The starting design was a 69-residue minibinder set against an NAD-dependent protein deacylase, with its third helix lying among the target's loops and its fourth alongside. All structures and binding outcomes here were computed predictions, and none was measured in an assay.

Target sequence: MIELARALARSSYAVAFTGAGVSADSGIPTFRGPGGLWSRYRPEELATPEAFLRDPLLVWEWYKWRQELIYRAAPNPAHIALAKLEKMGIIKSIITQNVDGLHERAGSQTVVELHGNIWRLRCIRCGATMTTERPVDVIPPRCPRCGGLMRPDVVWFGERLPAGEWEKAVDHASRADIMLVVGTSGAVFPAAYLPRLAKDRGAKIAVIDPGDTAFDDIADFRVRERAGEALPKLVEYVEAILRGSL

Starting design: MTIQDVIDYYLNKVIDDDDIDEDDEEVIEFLEENPDDDELLYKINNEIRFAEEFGDEEMLKEYILRLKQ

Modelled complex:
Amino acid sequence: MIELARALARSSYAVAFTGAGVSADSGIPTFRGPGGLWSRYRPEELATPEAFLRDPLLVWEWYKWRQELIYRAAPNPAHIALAKLEKMGIIKSIITQNVDGLHERAGSQTVVELHGNIWRLRCIRCGATMTTERPVDVIPPRCPRCGGLMRPDVVWFGERLPAGEWEKAVDHASRADIMLVVGTSGAVFPAAYLPRLAKDRGAKIAVIDPGDTAFDDIADFRVRERAGEALPKLVEYVEAILRGSL
Amino acid sequence: MTIQDVIDYYLNKVIDDDDIDEDDEEVIEFLEENPDDDELLYKINNEIRFAEEFGDEEMLKEYILRLKQ
């Protein structure tokens, strides 16, 4: 932990790469969660362009429910710690696989959203986007620009990652001299290429996950703790180093 | 991603405390029988992403069993 904190304190371009494990302590119920309202559906039956065109109200009922669950949750100490490292000028960006918006709610300013954001809507007719801070009121929402049908601006089953966000992610990963790989199994592509790209370009890789990951073979630092436990300690060490008390 | 990567993920994330049941054996056998199926790997990659997003790794087991059918 201390050696990782020293590396961060000396870094010129630190980047965080996050997955579902960074949000583990936020208390977001699983798909089949409390009440079991959606337990009879499979996500691959709802999270497709075809399902949306067939029954946009059903898909939006599901996404509104997910928005409500996430809205009731809070950023956890891992999200807050990463936002603090950014505010200290150490972390330059967060590349996230998550769509929950919790990095942004914790105050992170530079967040690259590989799979989109559940709080952003996109018009399927004209492409106009809007962001909401609360669950949508009226479903299905209509585009204020053209009256067309709005969809969640997330990557569905069978869709490509947003090219612009991918390009930003590649740029940040290529510039990193250290990458924090937090709460991700490394099992999902193309996102899983990014820590390997950073390593190939000379970055030190810090893997922060309580379990085994596909990135363990490239790890220069390995922290086998939950993100919500590890990252606050890391901030404390970095602060102490910068003050000269370590 | 390779089929072995999927098998390693399954053994690490989906199997509960080393309790491999008959359905788990069917999943692993199916994966081993299809080591170079790029379309299968693409579908499984997407399912892993959603399983992780929803915190429900059992989704992957159920999905693969359905594909086998």
């Amino acid at each position: 932990m201390i050696e990782l904190a020293r590396a961060l304190a000396r870094s010129s371009y630190a980047v965080a790469f996050t997955g579902a494990g960074v949000s583990a302590d936020s208390g977001i119920p699983t798909f089949r969660g409390p009440g079991g309202l959606w337990s009879r559906y499979r996500p691959e039956e709802l999270a497709t362009p075809e399902a949306f065109l067939r029954d946009p109200l059903l898909v939006w009922e599901w996404y509104k429910w997910r928005q409500e669950l996430i809205y009731r949750a809070a950023p956890n100490p891992a999200h807050i710690a990463l936002a603090k490292l950014e505010k200290m000028g150490i972390i330059k960006s967060i590349i996230t696989q998550n769509v929950d918006g919790l990095h942004e709610r914790a105050g992170s300013q530079t967040v690259v959203e590989l799979h989109g954001n559940i709080w952003r809507l996109r018009c399927i007719r004209c492409g106009a986007t809007m962001t909401t801070e609360r669950p949508v009121d009226v479903i299905p929402p209509r585009c204020p620009r053209c009256g067309g049908l709005m969809r969640p601006d997330v990557v569905w089953f069978g869709e490509r990652l947003p090219a612009g966000e991918w390009e930003k992610a590649v740029d940040h990963a290529s510039r990193a001299d250290i990458m924090l790989v937090v709460g991700t199994s490394g099992a999902v592509f193309p996102a899983a290429y990014l820590p390997r790209l950073a390593k190939d370009r000379g970055a030190k890789i810090a893997v922060i996950d309580p379990g085994d990951t596909a990135f363990d073979d490239i790890a220069d630092f390995r922290v086998r703790e939950r993100a919500g436990e590890a990252l606050p300690k890391l901030v404390e060490y970095v602060e102490a180093i910068l003050r000269g008390s370590l | 991603m390779t089929i072995q990567d999927v098998i390693d993920y399954y053994l690490n994330k989906v199997i509960d405390d080393d309790d491999i049941d008959e359905d788990d054996e069917e999943v692993i056998e199916f994966l081993e029988e299809n080591p170079d199926d790029d379309e299968l790997l693409y579908k499984i990659n997407n399912e892993i992403r959603f399983a992780e997003e929803f915190g429900d790794e059992e989704m992957l087991k159920e999905y693969i069993l359905r594909l086998k059918q």

On the binder's helix 3, R49 reached the backbone of target V155, E53 paired with target R66, and F50 and F54 met largely nonpolar surfaces. Helix 4 and the preceding loop made salt bridges with target R32, R42 and E44. Each variant was built on and compared with the reference, meaning the best design so far. Residues below belong to the binder unless assigned to the target.

## E53→V and F54→Y

With E53→V and F54→Y in helix 3, the predicted interaction was severely undermined. E53 had formed a salt bridge with target R66, and F54 had nestled among target F31, P43, W62 and R66. The variant could not be placed reliably, so the lost charge and added hydroxyl both remained suspects.

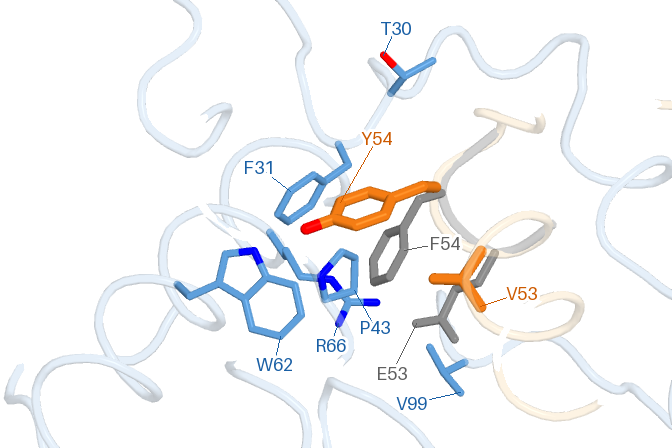
F54→Y and E53→V overlaid on the reference pose, with old side chains gray, new ones orange and target residues, including F31, W62 and R66, blue. Each close-up shows one of several predicted models, with close polar atoms joined by dashes; the discussion ignores those that don't recur across predictions.

## F54→M

The binding outlook for F54→M was computed to be negative. Methionine kept target W62 and reached W65 but gave up the ring's other partners, while binder R66 lost its salt bridge to target E44. In this setting, a flexible chain apparently filled the site less well than a ring.

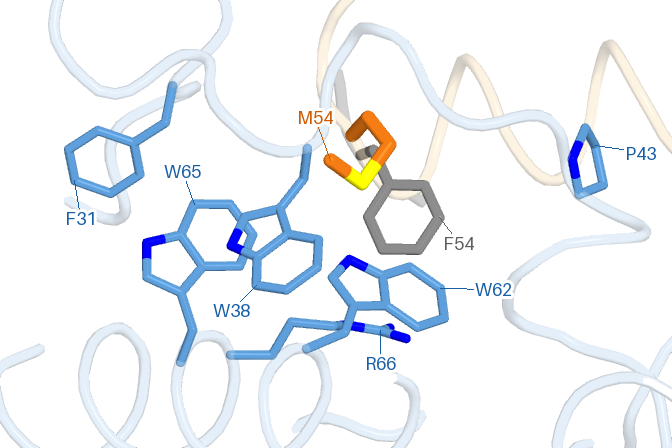
F54→M among target F31, P43, W62, W65 and R66.

## M59→E

With M59→E in helix 4, predicted affinity fell. A nonpolar contact with target P43 gave way to salt bridges with target R32 and R42, while E62 lost its own bridge to target R32. The new charge may have partly displaced an existing pairing, at the price of useful packing.

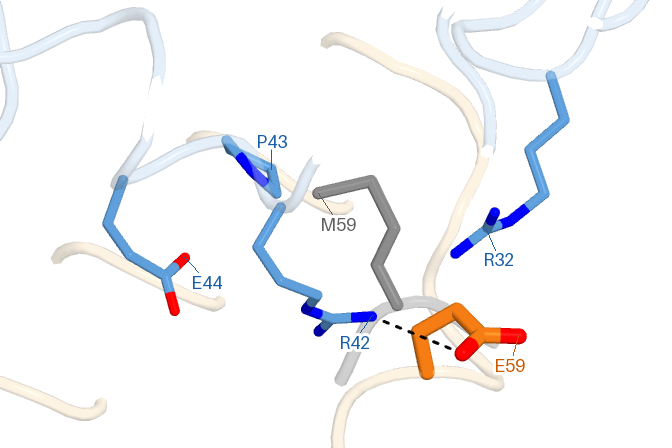
M59→E beside target R32, R42 and P43.

## Q4→K

After Q4→K, modelled binding held steady against the reference. Neither side chain at this helix 1 position made lasting contact with the target, which probably explained the indifference. The starting design remained the reference.

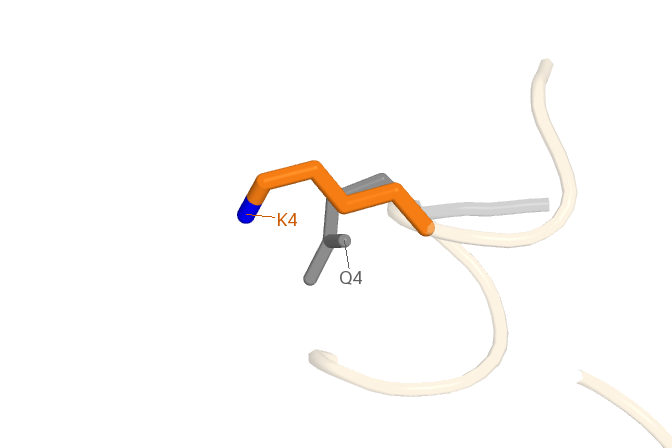
Q4→K, with no target residue near enough to draw.

## E47→M

Upon E47→M in helix 3, the complex was predicted to form more readily. The glutamate had sat close to another negative charge, target E44, whereas methionine lay against target E44 and F157. It plausibly relieved repulsion and added packing in one stroke. M59 also picked up target F31, and this variant became the reference.

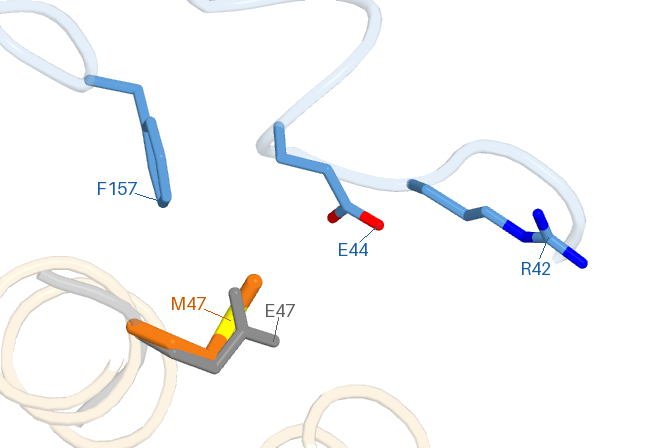
E47→M with target R42, E44 and F157.

## Y9→R and E53→V

The computed effect of Y9→R and E53→V on binding was strongly negative. Y9, in helix 1, had rested against target S185 and A187, and valine could not preserve E53's salt bridge. No dependable pose emerged. This repeated the earlier result with V53, though again a second replacement clouded the cause.

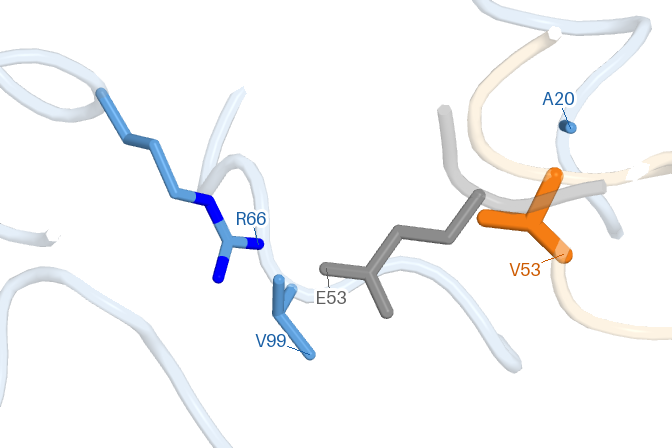
E53→V overlaid on the reference pose near target A20, R66 and V99.

## F54→M and E58→Q

Together, F54→M and E58→Q reinforced the predicted interaction. M54 retained a backbone hydrogen bond to target F31 and contact with target F31 and R66, while releasing target P43 and W62. Position 58, in helix 4, only grazed target R32 before and after. Elsewhere, R49 gained a hydrogen bond to the backbone of target W156, and E53 met target V99.

Since F54→M alone had hurt the starting design, the difference could have come from Q58, from the M47 now present, or from both. The two replacements were carried forward in the new reference.

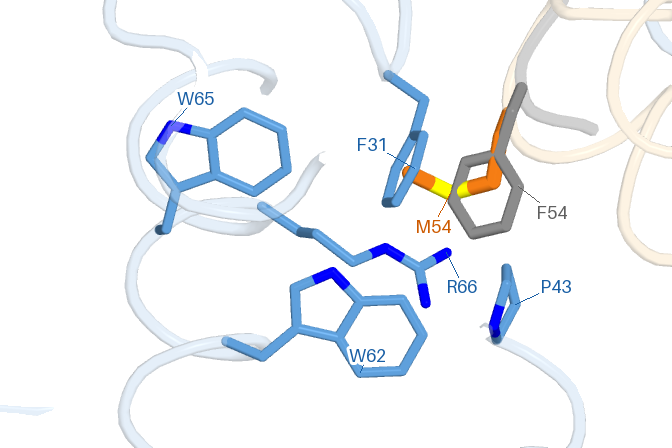
F54→M beside target F31, P43, W62 and R66.

## F50→V and D56→V

For F50→V with D56→V, the predicted binding outlook was very poor. F50 had spanned target P43, A47, W62 and F157, and D56, in the loop after helix 3, had paired with target R32. Valine offered neither the reach nor the charge, but without a trustworthy pose that explanation stayed tentative.

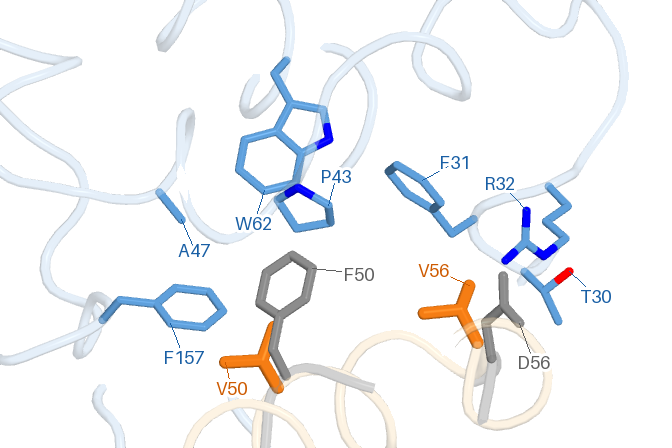
F50→V and D56→V overlaid on the reference pose near target R32, P43, W62 and F157.

## N46→I and R66→Y

With N46→I and R66→Y, expected affinity fell steeply. N46, in helix 3, had touched target F157 and hydrogen-bonded to the backbone of target G158. Binder R66, in helix 4, had bridged to target E44 despite lying near the like charge of target R42. Losing either polar link could have mattered, although the variant's placement was uncertain.

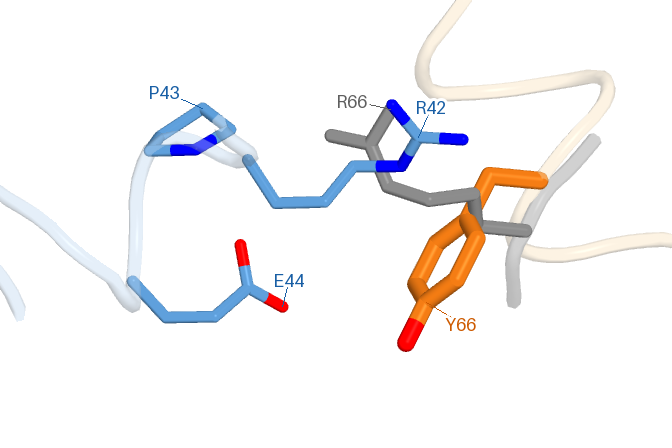
Binder R66→Y near target R42, P43 and E44.

## E52→K and M59→Q

After E52→K and M59→Q, modelled binding deteriorated sharply, and no convincing arrangement was found. The first reversed the charge of a helix 3 residue that had hydrogen-bonded to target S185. The second put a polar amide where methionine had met target F31 and P43. Their contributions could not be separated.

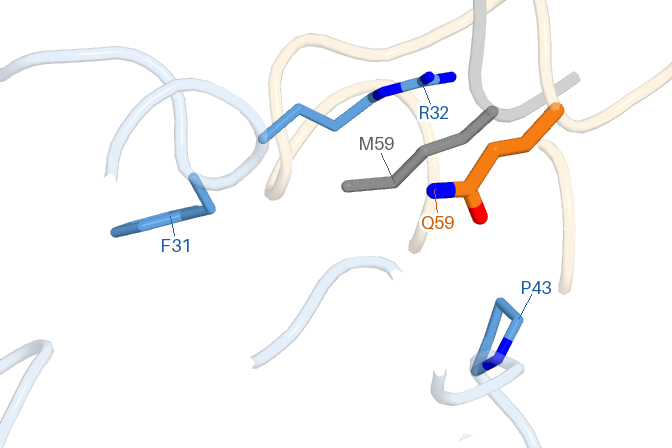
M59→Q near target F31, R32 and P43.

## N46→R and E53→A

Upon N46→R and E53→A, the complex was predicted to form far less readily. Arginine may have been too bulky for the spot beside target F157 and G158, and alanine could not pair with target R66. The pose was too uncertain to test either idea.

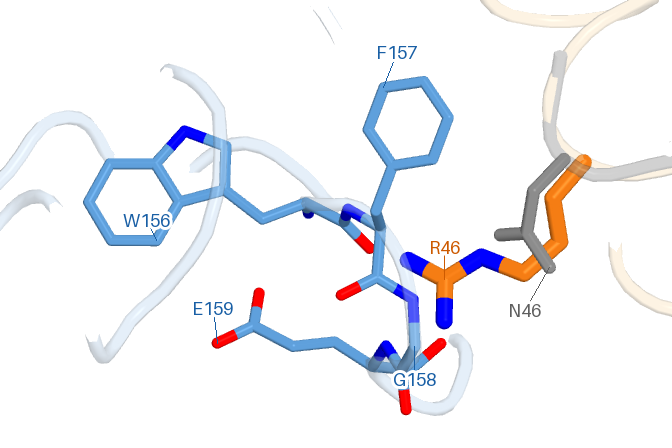
N46→R overlaid on the reference pose beside target W156, F157, G158 and E159.

## F50→H

The predicted effect of F50→H on binding was neutral. Histidine kept contact with target P43, W62 and F157, lost target A47 and added a hydrogen bond to target Y41. The smaller, polar ring seemed an even trade and was not carried forward.

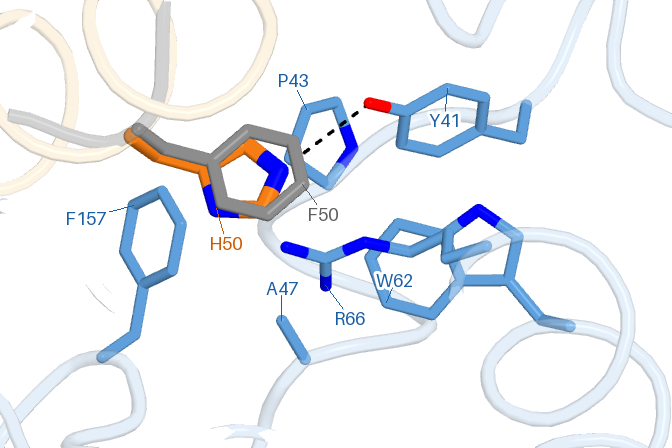
F50→H among target Y41, P43, W62 and F157.

## M47→Q and I48→V

Replacing two helix 3 neighbours, M47→Q and I48→V, greatly undermined the modelled interaction. Glutamine hydrogen-bonded to target E44 but lacked methionine's packing against target E44 and F157. Valine still reached target V188, as isoleucine had, while Y42 lost its packing against target G158. Reduced nonpolar contact was a plausible cause, though neither replacement was tested alone.

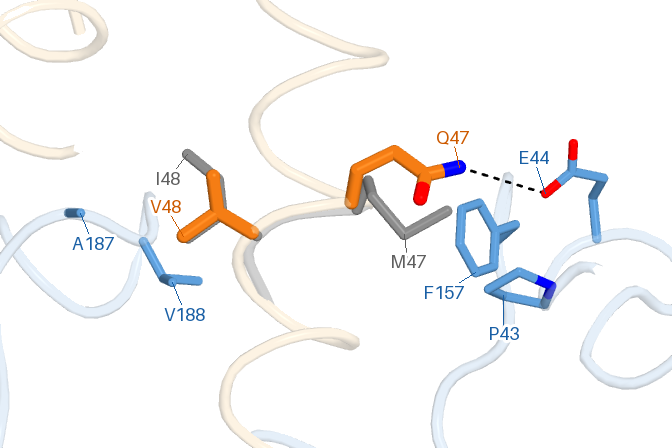
M47→Q and I48→V with target E44, F157 and V188.

## F50→M

The computed binding outlook for F50→M was neutral. Of the ring's partners, methionine retained only target P43, but M54 now reached target W62, perhaps compensating. The reference kept F50.

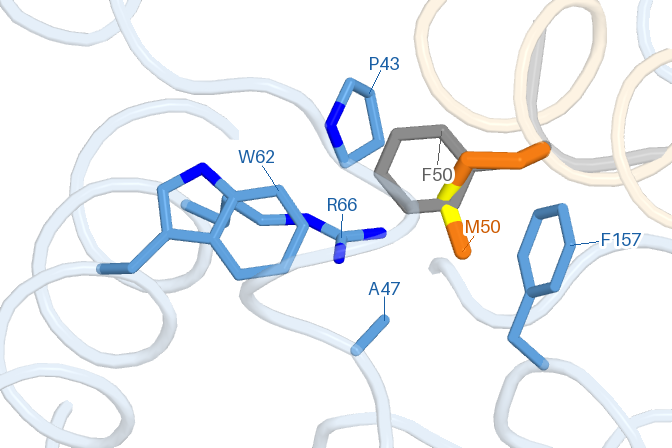
F50→M among target P43, A47, W62 and F157.

## E52→T and Q58→S

With E52→T and Q58→S, predicted affinity fell. Threonine lost the hydrogen bond to target S185 and merely brushed target A20, suggesting it was too short for the job. Position 58 stayed at the fringe of target R32, but M59 lost target F31, and a contribution from serine could not be excluded.

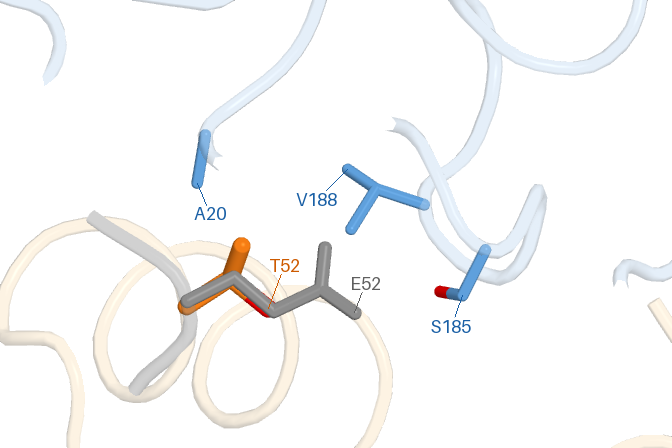
E52→T near target A20, S185 and V188.

## E53→W

After E53→W, computed binding deteriorated badly against the reference. Tryptophan kept contact with target V99 but forfeited the salt bridge to target R66, and R49 lost its hydrogen bond to target W156. This single replacement was the clearest sign that the site favored glutamate, although the ring's bulk may have added to the cost of losing the charge.

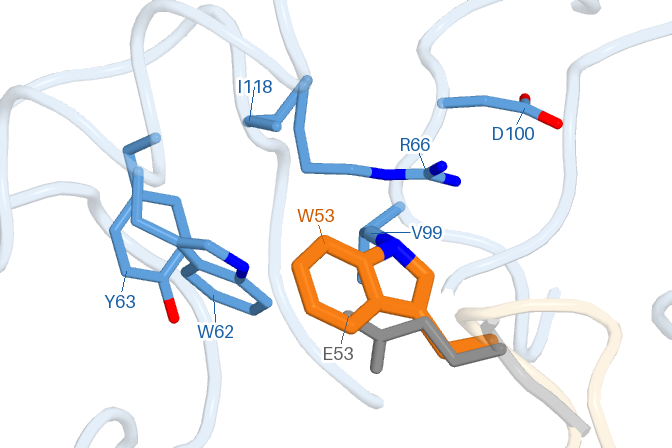
E53→W among target W62, R66, V99 and D100.

## R49→T and F50→N

Upon R49→T and F50→N, the complex was expected to form much less readily, and no reliable pose remained. R49 had stretched along target H115, V155 and V188, donating hydrogen bonds to the backbone of target V155 and W156. Threonine probably could not reach so far, while asparagine removed F50's broad nonpolar face.

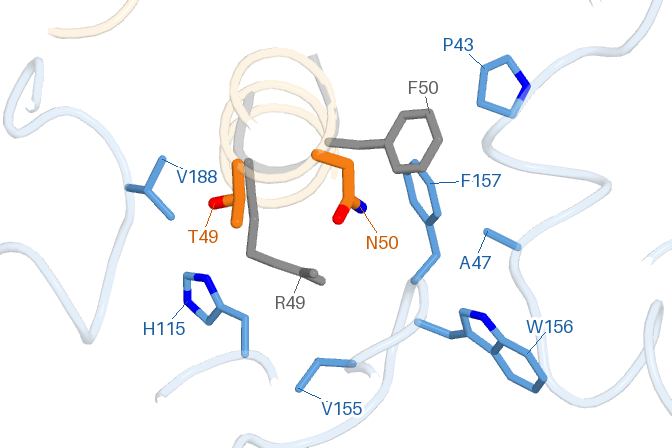
R49→T and F50→N overlaid on the reference pose near target H115, V155, W156 and F157.

## N45→H and D56→E

The modelled effect of N45→H and D56→E on binding was strongly negative. H45, in helix 3, preserved the hydrogen bond to the backbone of target F189 and gained target V188, which I48 lost. E56 kept the salt bridge to target R32 and added hydrogen bonds to the backbone of target F31 and R32. These seemingly richer contacts did not explain the result.

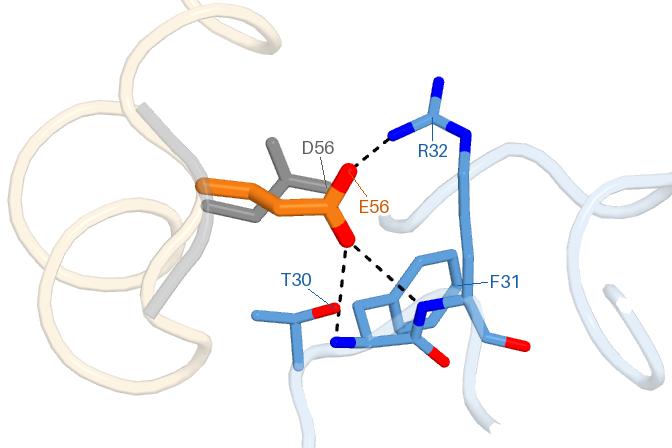
D56→E beside target T30, F31 and R32.

## The final design and the target's preferences

The best design carried E47→M, F54→M and E58→Q. It had a confidently modelled interface and was predicted to bind far better than the start.

Final design: MTIQDVIDYYLNKVIDDDDIDEDDEEVIEFLEENPDDDELLYKINNMIRFAEEMGDEQMLKEYILRLKQ

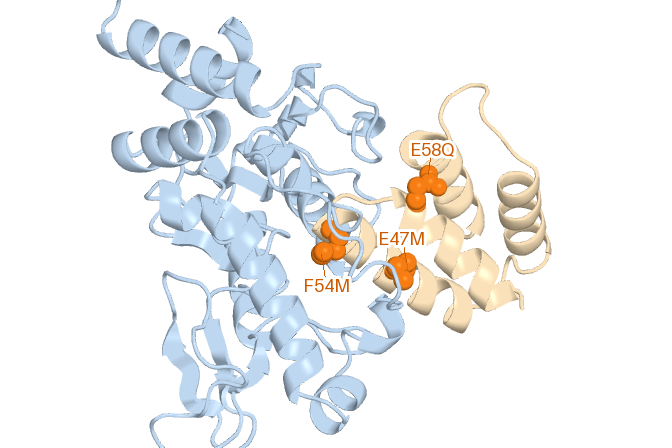
The whole final complex, with the target pale blue, the binder pale orange and the side chains changed from the start as orange spheres.

The predictions favored an interface carried by helix 3, with a long arginine at 49 reaching the target's backbone, glutamate at 53 facing target R66, and glutamate at 52 reaching target S185. Beside target E44 and F157, position 47 did best as nonpolar methionine. Position 50 accepted phenylalanine, histidine or methionine, while methionine at 54 was favored only in the company of M47 and Q58.

Around this core, the predictions supported keeping M59 against target F31 and P43 and, on the weaker evidence of paired replacements, N45, N46, I48, D56 and binder R66. They argued against an acid at 47 or 59, against giving up E53 and, again from pairs, against short side chains at 49, 50 or 52. Extra hydrogen bonds or salt bridges did not by themselves improve predicted binding.